User: A lysine sits on a helix just past a strand in my target, archaeal ribonuclease P protein component 1.
Target: MITADNIVSHEFIGLHTEIIQSTNPQVVGLNGRIINETKSMFSINTEKGVKSIAKSTNSWKFSIGGKEIVIAGSKITKRPFDRIGGKA
Starting nanobody: QVQLVESGGGLVQAGGSLRLSCAASGSDISNANVGWYRQAPGKQRELVAAITGDDTRYYADSVKGRFTISRGNAKNTVYLQMNSLSVEDTAVYYCAAQDLPPGIFILSDEDMDYWGQGTQVTVSS

In silico complex, binder last:
Amino acid sequence: MITADNIVSHEFIGLHTEIIQSTNPQVVGLNGRIINETKSMFSINTEKGVKSIAKSTNSWKFSIGGKEIVIAGSKITKRPFDRIGGKA
Amino acid sequence: QVQLVESGGGLVQAGGSLRLSCAASGSDISNANVGWYRQAPGKQRELVAAITGDDTRYYADSVKGRFTISRGNAKNTVYLQMNSLSVEDTAVYYCAAQDLPPGIFILSDEDMDYWGQGTQVTVSS
Repeated sequence: MITADNIVSHEFIGLHTEIIQSTNPQVVGLNGRIINETKSMFSINTEKGVKSIAKSTNSWKFSIGGKEIVIAGSKITKRPFDRIGGKA
Repeated sequence: QVQLVESGGGLVQAGGSLRLSCAASGSDISNANVGWYRQAPGKQRELVAAITGDDTRYYADSVKGRFTISRGNAKNTVYLQMNSLSVEDTAVYYCAAQDLPPGIFILSDEDMDYWGQGTQVTVSS
């Protein structure tokens, strides 16, 4: 069911995520529910408020379909419409 | 065909250290996602640590700060350095490899493509 192709095409709004590795060590461990997504950013509702975080400088852990998946942010930097629409 | 072989297990006293190695034959795993799992008697197999093809490293909370995963790409080998061992670390340790594009790692053991045969780690009090 879950594949490399359908993971990067998945809708991320509503998913819980955690930063597990980053070029900025201060954001490692930041977690919350994604409430908005642009080409380059996630807006994440954290316990300390909403944070806007760049995708590409971080490795992200998601829970999707009962599985934990780590995705390099550089793999999900397309706009949500283009990515979810299944563009090759 | 990929063959994974673990080594470095054994008996160690609590507080001690061991270094596990996972070597591949028949294929190159230098860019593969590799995980170390463990299974204690009567318990489900659990992910301990993983290193992705793009060098993202993941650790279970129970081992953070004590275990370090690393890759020796020139030798096609992945290592797990285990420090400050306790009796709760006693288990059979398995390496597993996942053949996915760099930058995507599925942590579930059912999604690993290749498994080693396991190496026993026993920590005595």
How do they meet?

Model: These structures and binding effects are predictions, so they may be mistaken. Numbering each chain sequentially, the binder's CDR3 loop pairs backbones with target Glu68, Val70 and Ala72, near that lysine, Lys75. Its CDR2 loop meets target Ile20, Gln21 and Ser59. This nanobody is our first working design.

User: Is Phe105 to Trp with Ile106 to Tyr harmful or helpful?

Model: Very harmful, by prediction. In CDR3, Phe105 rests on target Val70, and Ile106 against target Ile7, Lys67 and Ile69. The larger rings may not fit, but no reliable pose emerges.

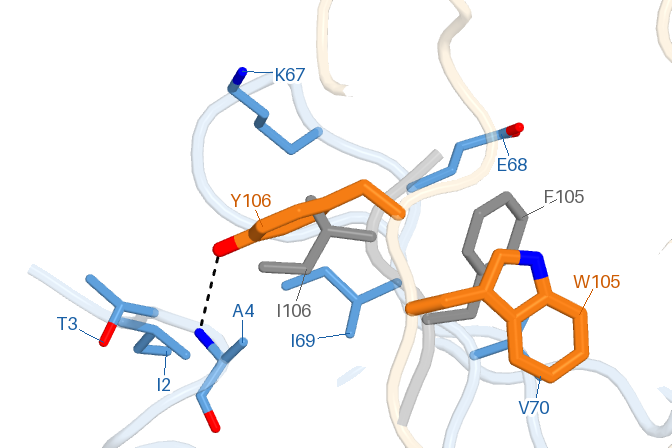
Ile106 to Tyr and Phe105 to Trp (old gray, new orange), with target Ile69 and Val70 in blue. In every panel, a dashed line is a polar contact in that particular model; some don't hold up in repeat predictions, and the text doesn't count them.

User: Would Asp54 to Asn with Ser108 to Gly tighten or loosen the grip?

Model: Neither, the prediction suggests. In CDR2, either residue 54 only grazes target Ala72, while Gly108 drops serine's faint touch on target Lys67. Little seems at stake.

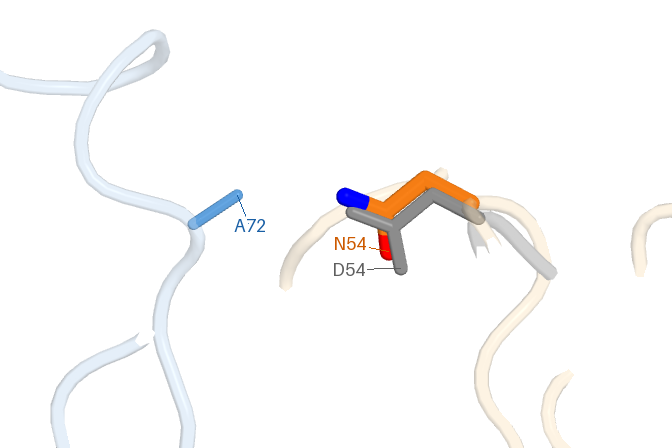
Asp54 to Asn beside target Ala72.

User: Should Ile106 to Asn with Leu107 to Asn be avoided?

Model: Yes, predicted binding drops sharply. Both original side chains cover target Ile69, with Leu107 also reaching target Glu68 and Val70. The new pose is uncertain, but polar amides probably suit this greasy patch poorly.

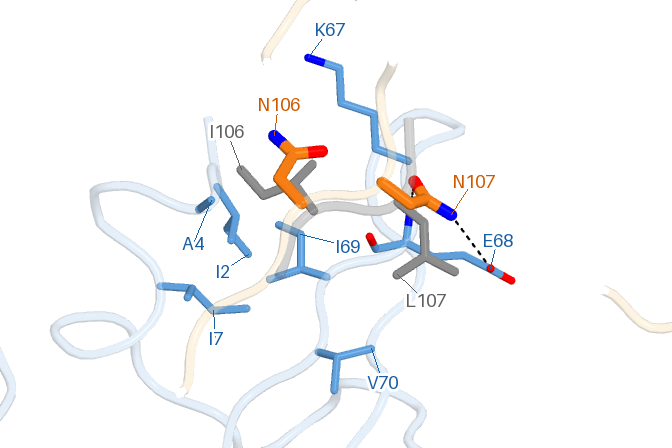
Ile106 and Leu107 to Asn near target Ile7, Ile69 and Val70.

User: Is Thr56 to Gln with Asp111 to Gly an improvement?

Model: No, a large predicted regression. Thr56 nestles against target Ile20 and Gln21 and hydrogen-bonds to Ser59, while Asp111 forms a salt bridge with target Lys67. Glycine cannot keep that bridge and glutamine may be too long, though their placement is unresolved.

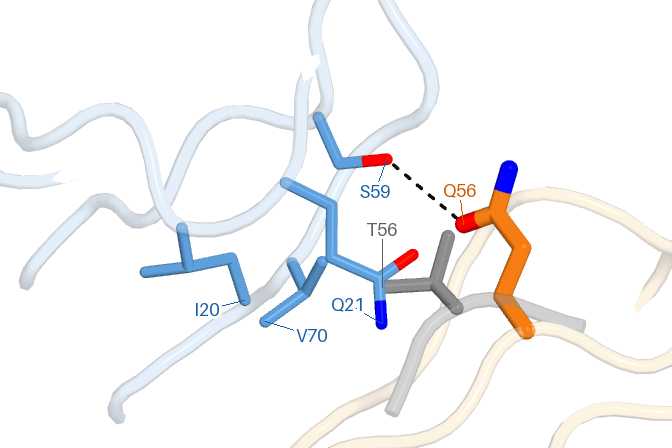
Thr56 to Gln near target Ile20, Gln21 and Ser59.

User: What happens with Arg57 to Gly and Ile104 to Val?

Model: Predicted binding deteriorates. Arg57's backbone bonds to target Gln21, and Ile104 touches target Ile7. Glycine may slacken CDR2 and valine may fall short, but there is no dependable structure to check.

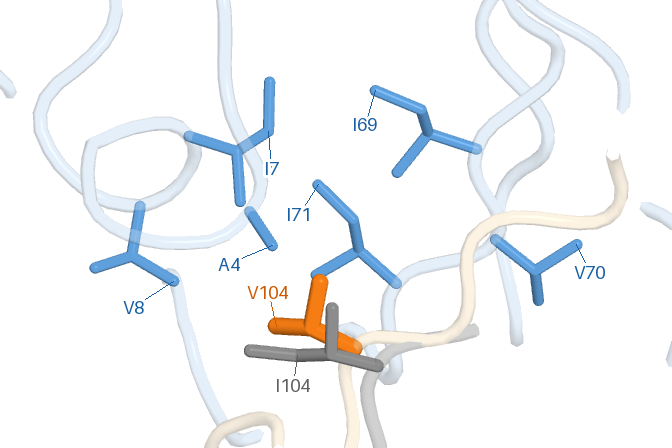
Ile104 to Val near target Ala4, Ile7 and Ile71.

User: Does Thr56 to Leu with Gly103 to Val help or harm?

Model: It greatly harms predicted binding, leaving no settled pose. Leucine lacks the hydroxyl for target Ser59, and valine could crowd the spot where Gly103 pairs with target Ala72.

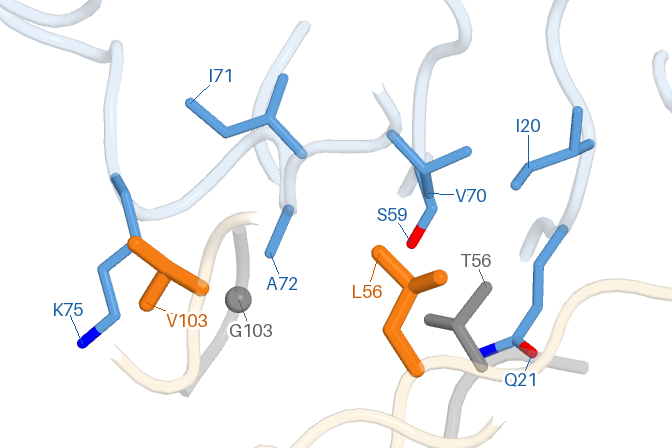
Thr56 to Leu and Gly103 to Val near target Ser59 and Ala72.

User: Would Arg57 to Ser with Phe105 to Val tighten or loosen the grip?

Model: Loosen it, as modelled. The originals make backbone bonds to target Gln21 and Val70, respectively. Branching near the backbone at 105 might disturb that fit, but the new contacts are unknown.

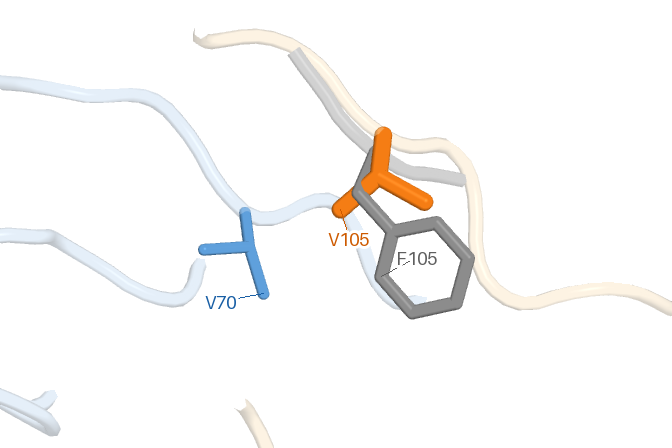
Phe105 to Val beside target Val70.

User: Should I avoid Pro101 to Trp with Ile104 to Met?

Model: Yes, computed binding drops. Tryptophan extends proline's contact with target Ala4 to Val8 and Lys75, and methionine keeps target Ile7 while adding Ala4. However, binder Pro102 loses its backbone bond to target Lys75, and binder Asp111 its packing against target Lys67, perhaps outweighing those gains.

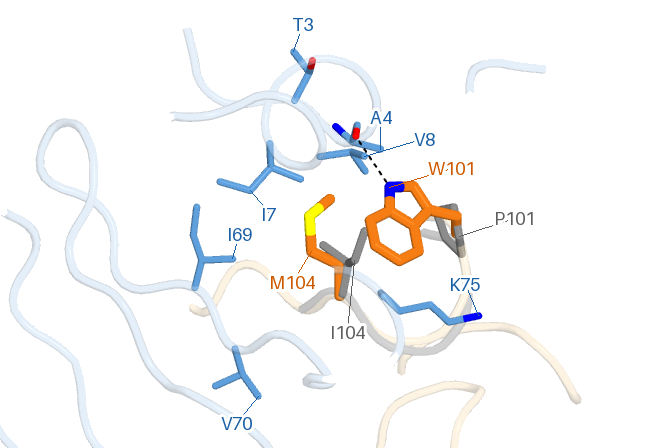
Pro101 to Trp and Ile104 to Met near target Ala4, Ile7 and Lys75.

User: Does Pro101 to Asp with Leu107 to Phe improve binding?

Model: No, it is predicted to be neither better nor worse. Asp101 trades target Ala4 for a salt bridge to Lys75, and Phe107 adds target Lys61. Binder Phe105 and Asp111 lose packing, which may cancel the benefit.

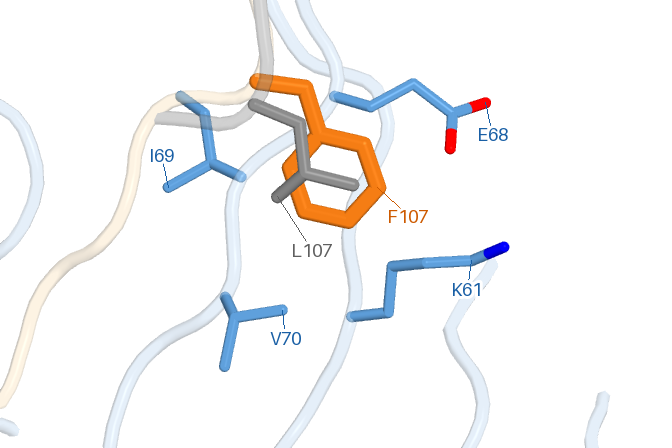
Leu107 to Phe near target Lys61, Glu68 and Val70.

User: What happens with Asp54 to Leu and Asp113 to Asn?

Model: Predicted binding improves, making this the working design. Leu54 brushes target Ser74 and Lys75 as well as Ala72, while residue 113 has no steady contact either way. Both replacements remove a negative charge, but the contacts don't explain the gain.

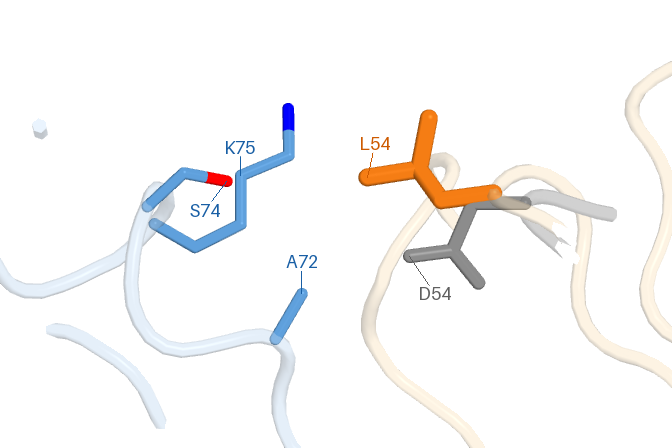
Asp54 to Leu near target Ala72, Ser74 and Lys75.

User: Is Leu54 to Tyr with Arg57 to Ser harmful or helpful?

Model: Roughly neutral, by prediction. Tyr54 lies more firmly against target Ala72 and Lys75, and binder Thr56 and Tyr58 gain hydrogen bonds. Possibly offsetting this, binder residues 55 and 57 lose their backbone bonds to target Gln21. Leu54 and Arg57 stay.

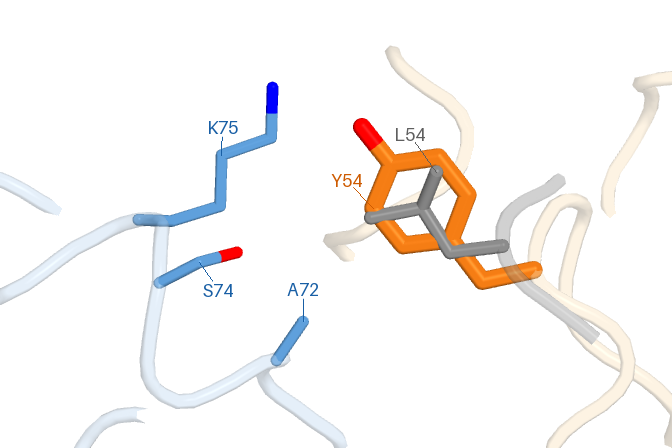
Leu54 to Tyr near target Ala72 and Lys75.

User: Would Pro101 to Asp with Leu107 to Ala tighten or loosen the grip?

Model: Tighten it, as modelled, so both enter the working design. Where proline skims target Ala4, Asp101 bridges to target Lys75. Ala107 gives up target Ile69 but keeps the backbone bond to Glu68. The charge pairing plausibly helps, though neither replacement is tested alone.

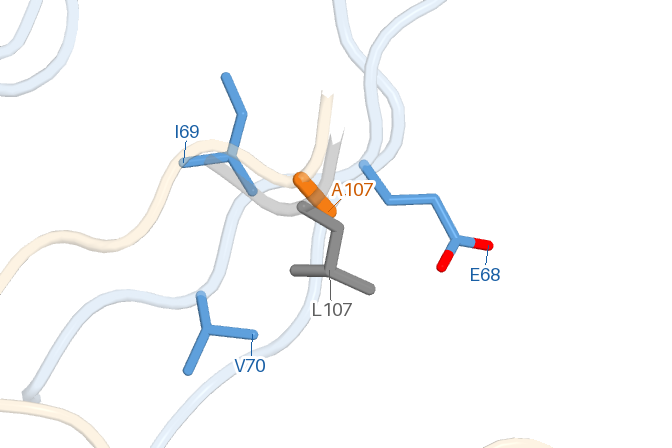
Leu107 to Ala near target Glu68, Ile69 and Val70.

User: Should Asp101 to Glu with Ile106 to Thr be avoided?

Model: Yes, expected binding falls steeply. Glu101 keeps the bridge to target Lys75 but not the packing. Thr106 holds target Ile69 and exchanges Thr3 and Lys67 for Ala4, while binder Ile104 leaves target Ile7. Charge pairing apparently cannot replace a close nonpolar fit.

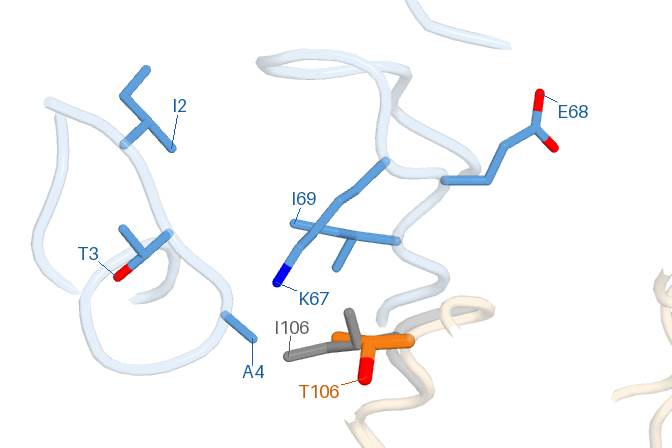
Ile106 to Thr near target Ala4, Lys67 and Ile69.

User: Is Ile106 to Trp with Ala107 to Arg an improvement?

Model: No, a major predicted regression, with no trustworthy pose. Ile106 and Ala107 lie along target Lys67 to Ile69, where two bulky replacements could pry the paired backbones apart.

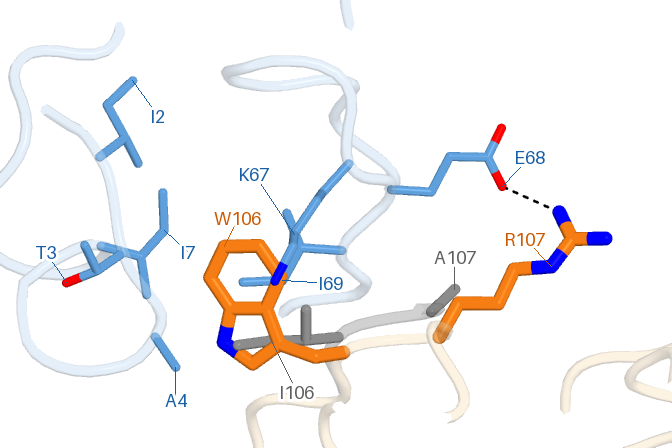
Ile106 to Trp and Ala107 to Arg near target Lys67, Glu68 and Ile69.

User: What happens with Phe105 to Met and Ala107 to Leu?

Model: Predicted binding improves, and the working design takes both. Met105 keeps the backbone bond to target Val70 without the ring's packing. The restored Leu107 and binder Thr56 now cover that valine, and binder Ile104 gains target Ile71 and Lys75. The loop may simply seat better.

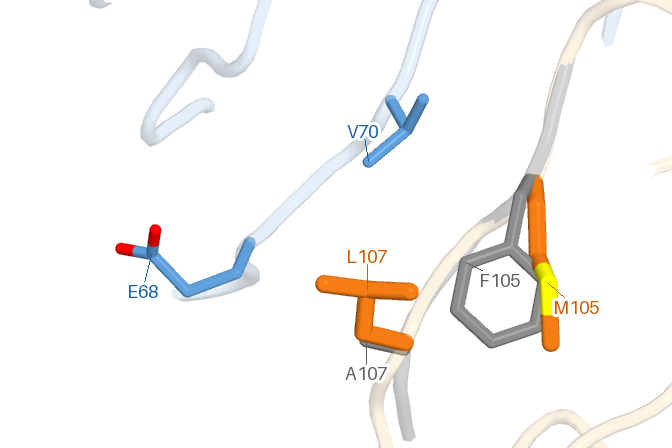
Phe105 to Met and Ala107 to Leu near target Glu68 and Val70.

User: Does Asp101 to Tyr with Met105 to Thr help or harm?

Model: It badly harms modelled binding. Tyr101 turns to target Ala4 and Asp5, abandoning the Lys75 bridge. Thr105 keeps its backbone bond, but binder Thr56 and Ile104 lose their added contacts. Either loss could matter.

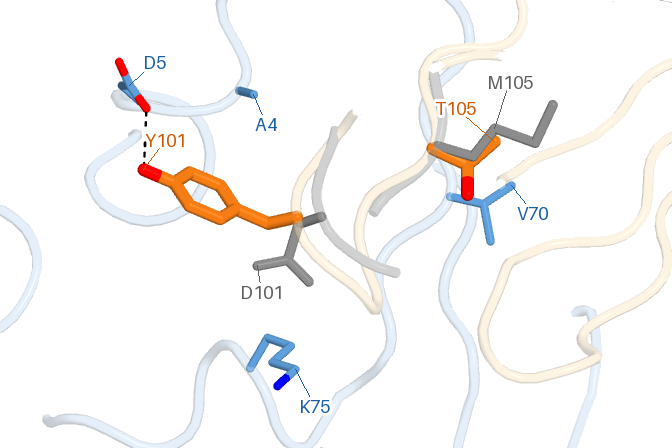
Asp101 to Tyr and Met105 to Thr near target Asp5, Val70 and Lys75.

User: Would Ile104 to Arg with Ile106 to Glu tighten or loosen the grip?

Model: Loosen it greatly, by prediction. The isoleucines cover a hydrophobic patch including target Ile2, Ile7, Ile69 and Ile71. Burying charges there is probably costly, though the variant cannot be placed reliably.

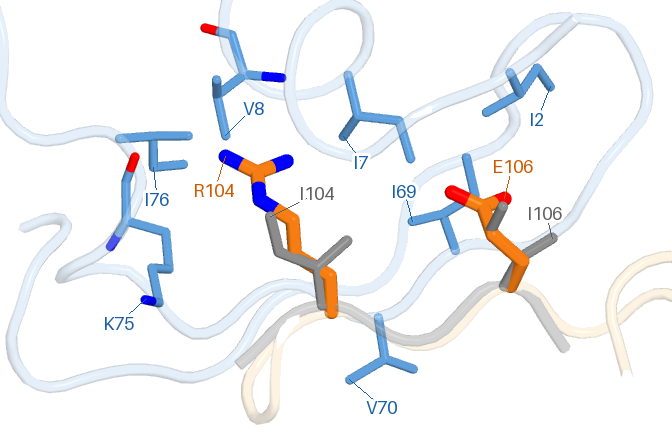
Ile104 to Arg and Ile106 to Glu, laid onto the working design's pose, near target Ile7 and Ile69.

User: Which design is best overall?

Model: The one carrying Leu54, Asp101, Met105 and Asn113, predicted to bind far better than the start, with a confidently modelled interface: QVQLVESGGGLVQAGGSLRLSCAASGSDISNANVGWYRQAPGKQRELVAAITGLDTRYYADSVKGRFTISRGNAKNTVYLQMNSLSVEDTAVYYCAAQDLDPGIMILSDEDMNYWGQGTQVTVSS

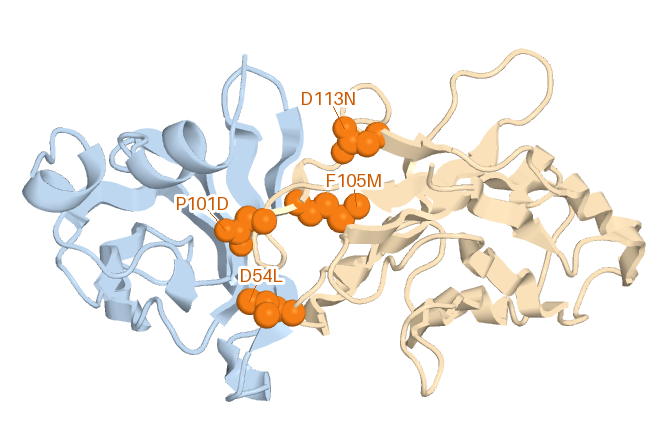
The final complex, target pale blue and binder pale orange, with side chains differing from the start as orange spheres.

User: What does this target want from a binder?

Model: The predictions favor a CDR3 whose residues 103, 105 and 107 pair backbones with target Ala72, Val70 and Glu68, with glycine at 103, methionine with leucine at 105 and 107, and isoleucines at 104 and 106 covering the hydrophobic patch. Acidic side chains flank this stretch, Asp101 meeting target Lys75, and Glu110 and Asp111 meeting target Lys67. In CDR2, they favor small, polar Thr56 against target Ser59, while position 54 tolerates variety.

Because replacements come in pairs, individual blame is inferred. Still, the predictions argue against enlarging binder residues 56 or 103, putting valine or threonine at 105, or charging 104, and most consistently against polar or aromatic side chains at 106.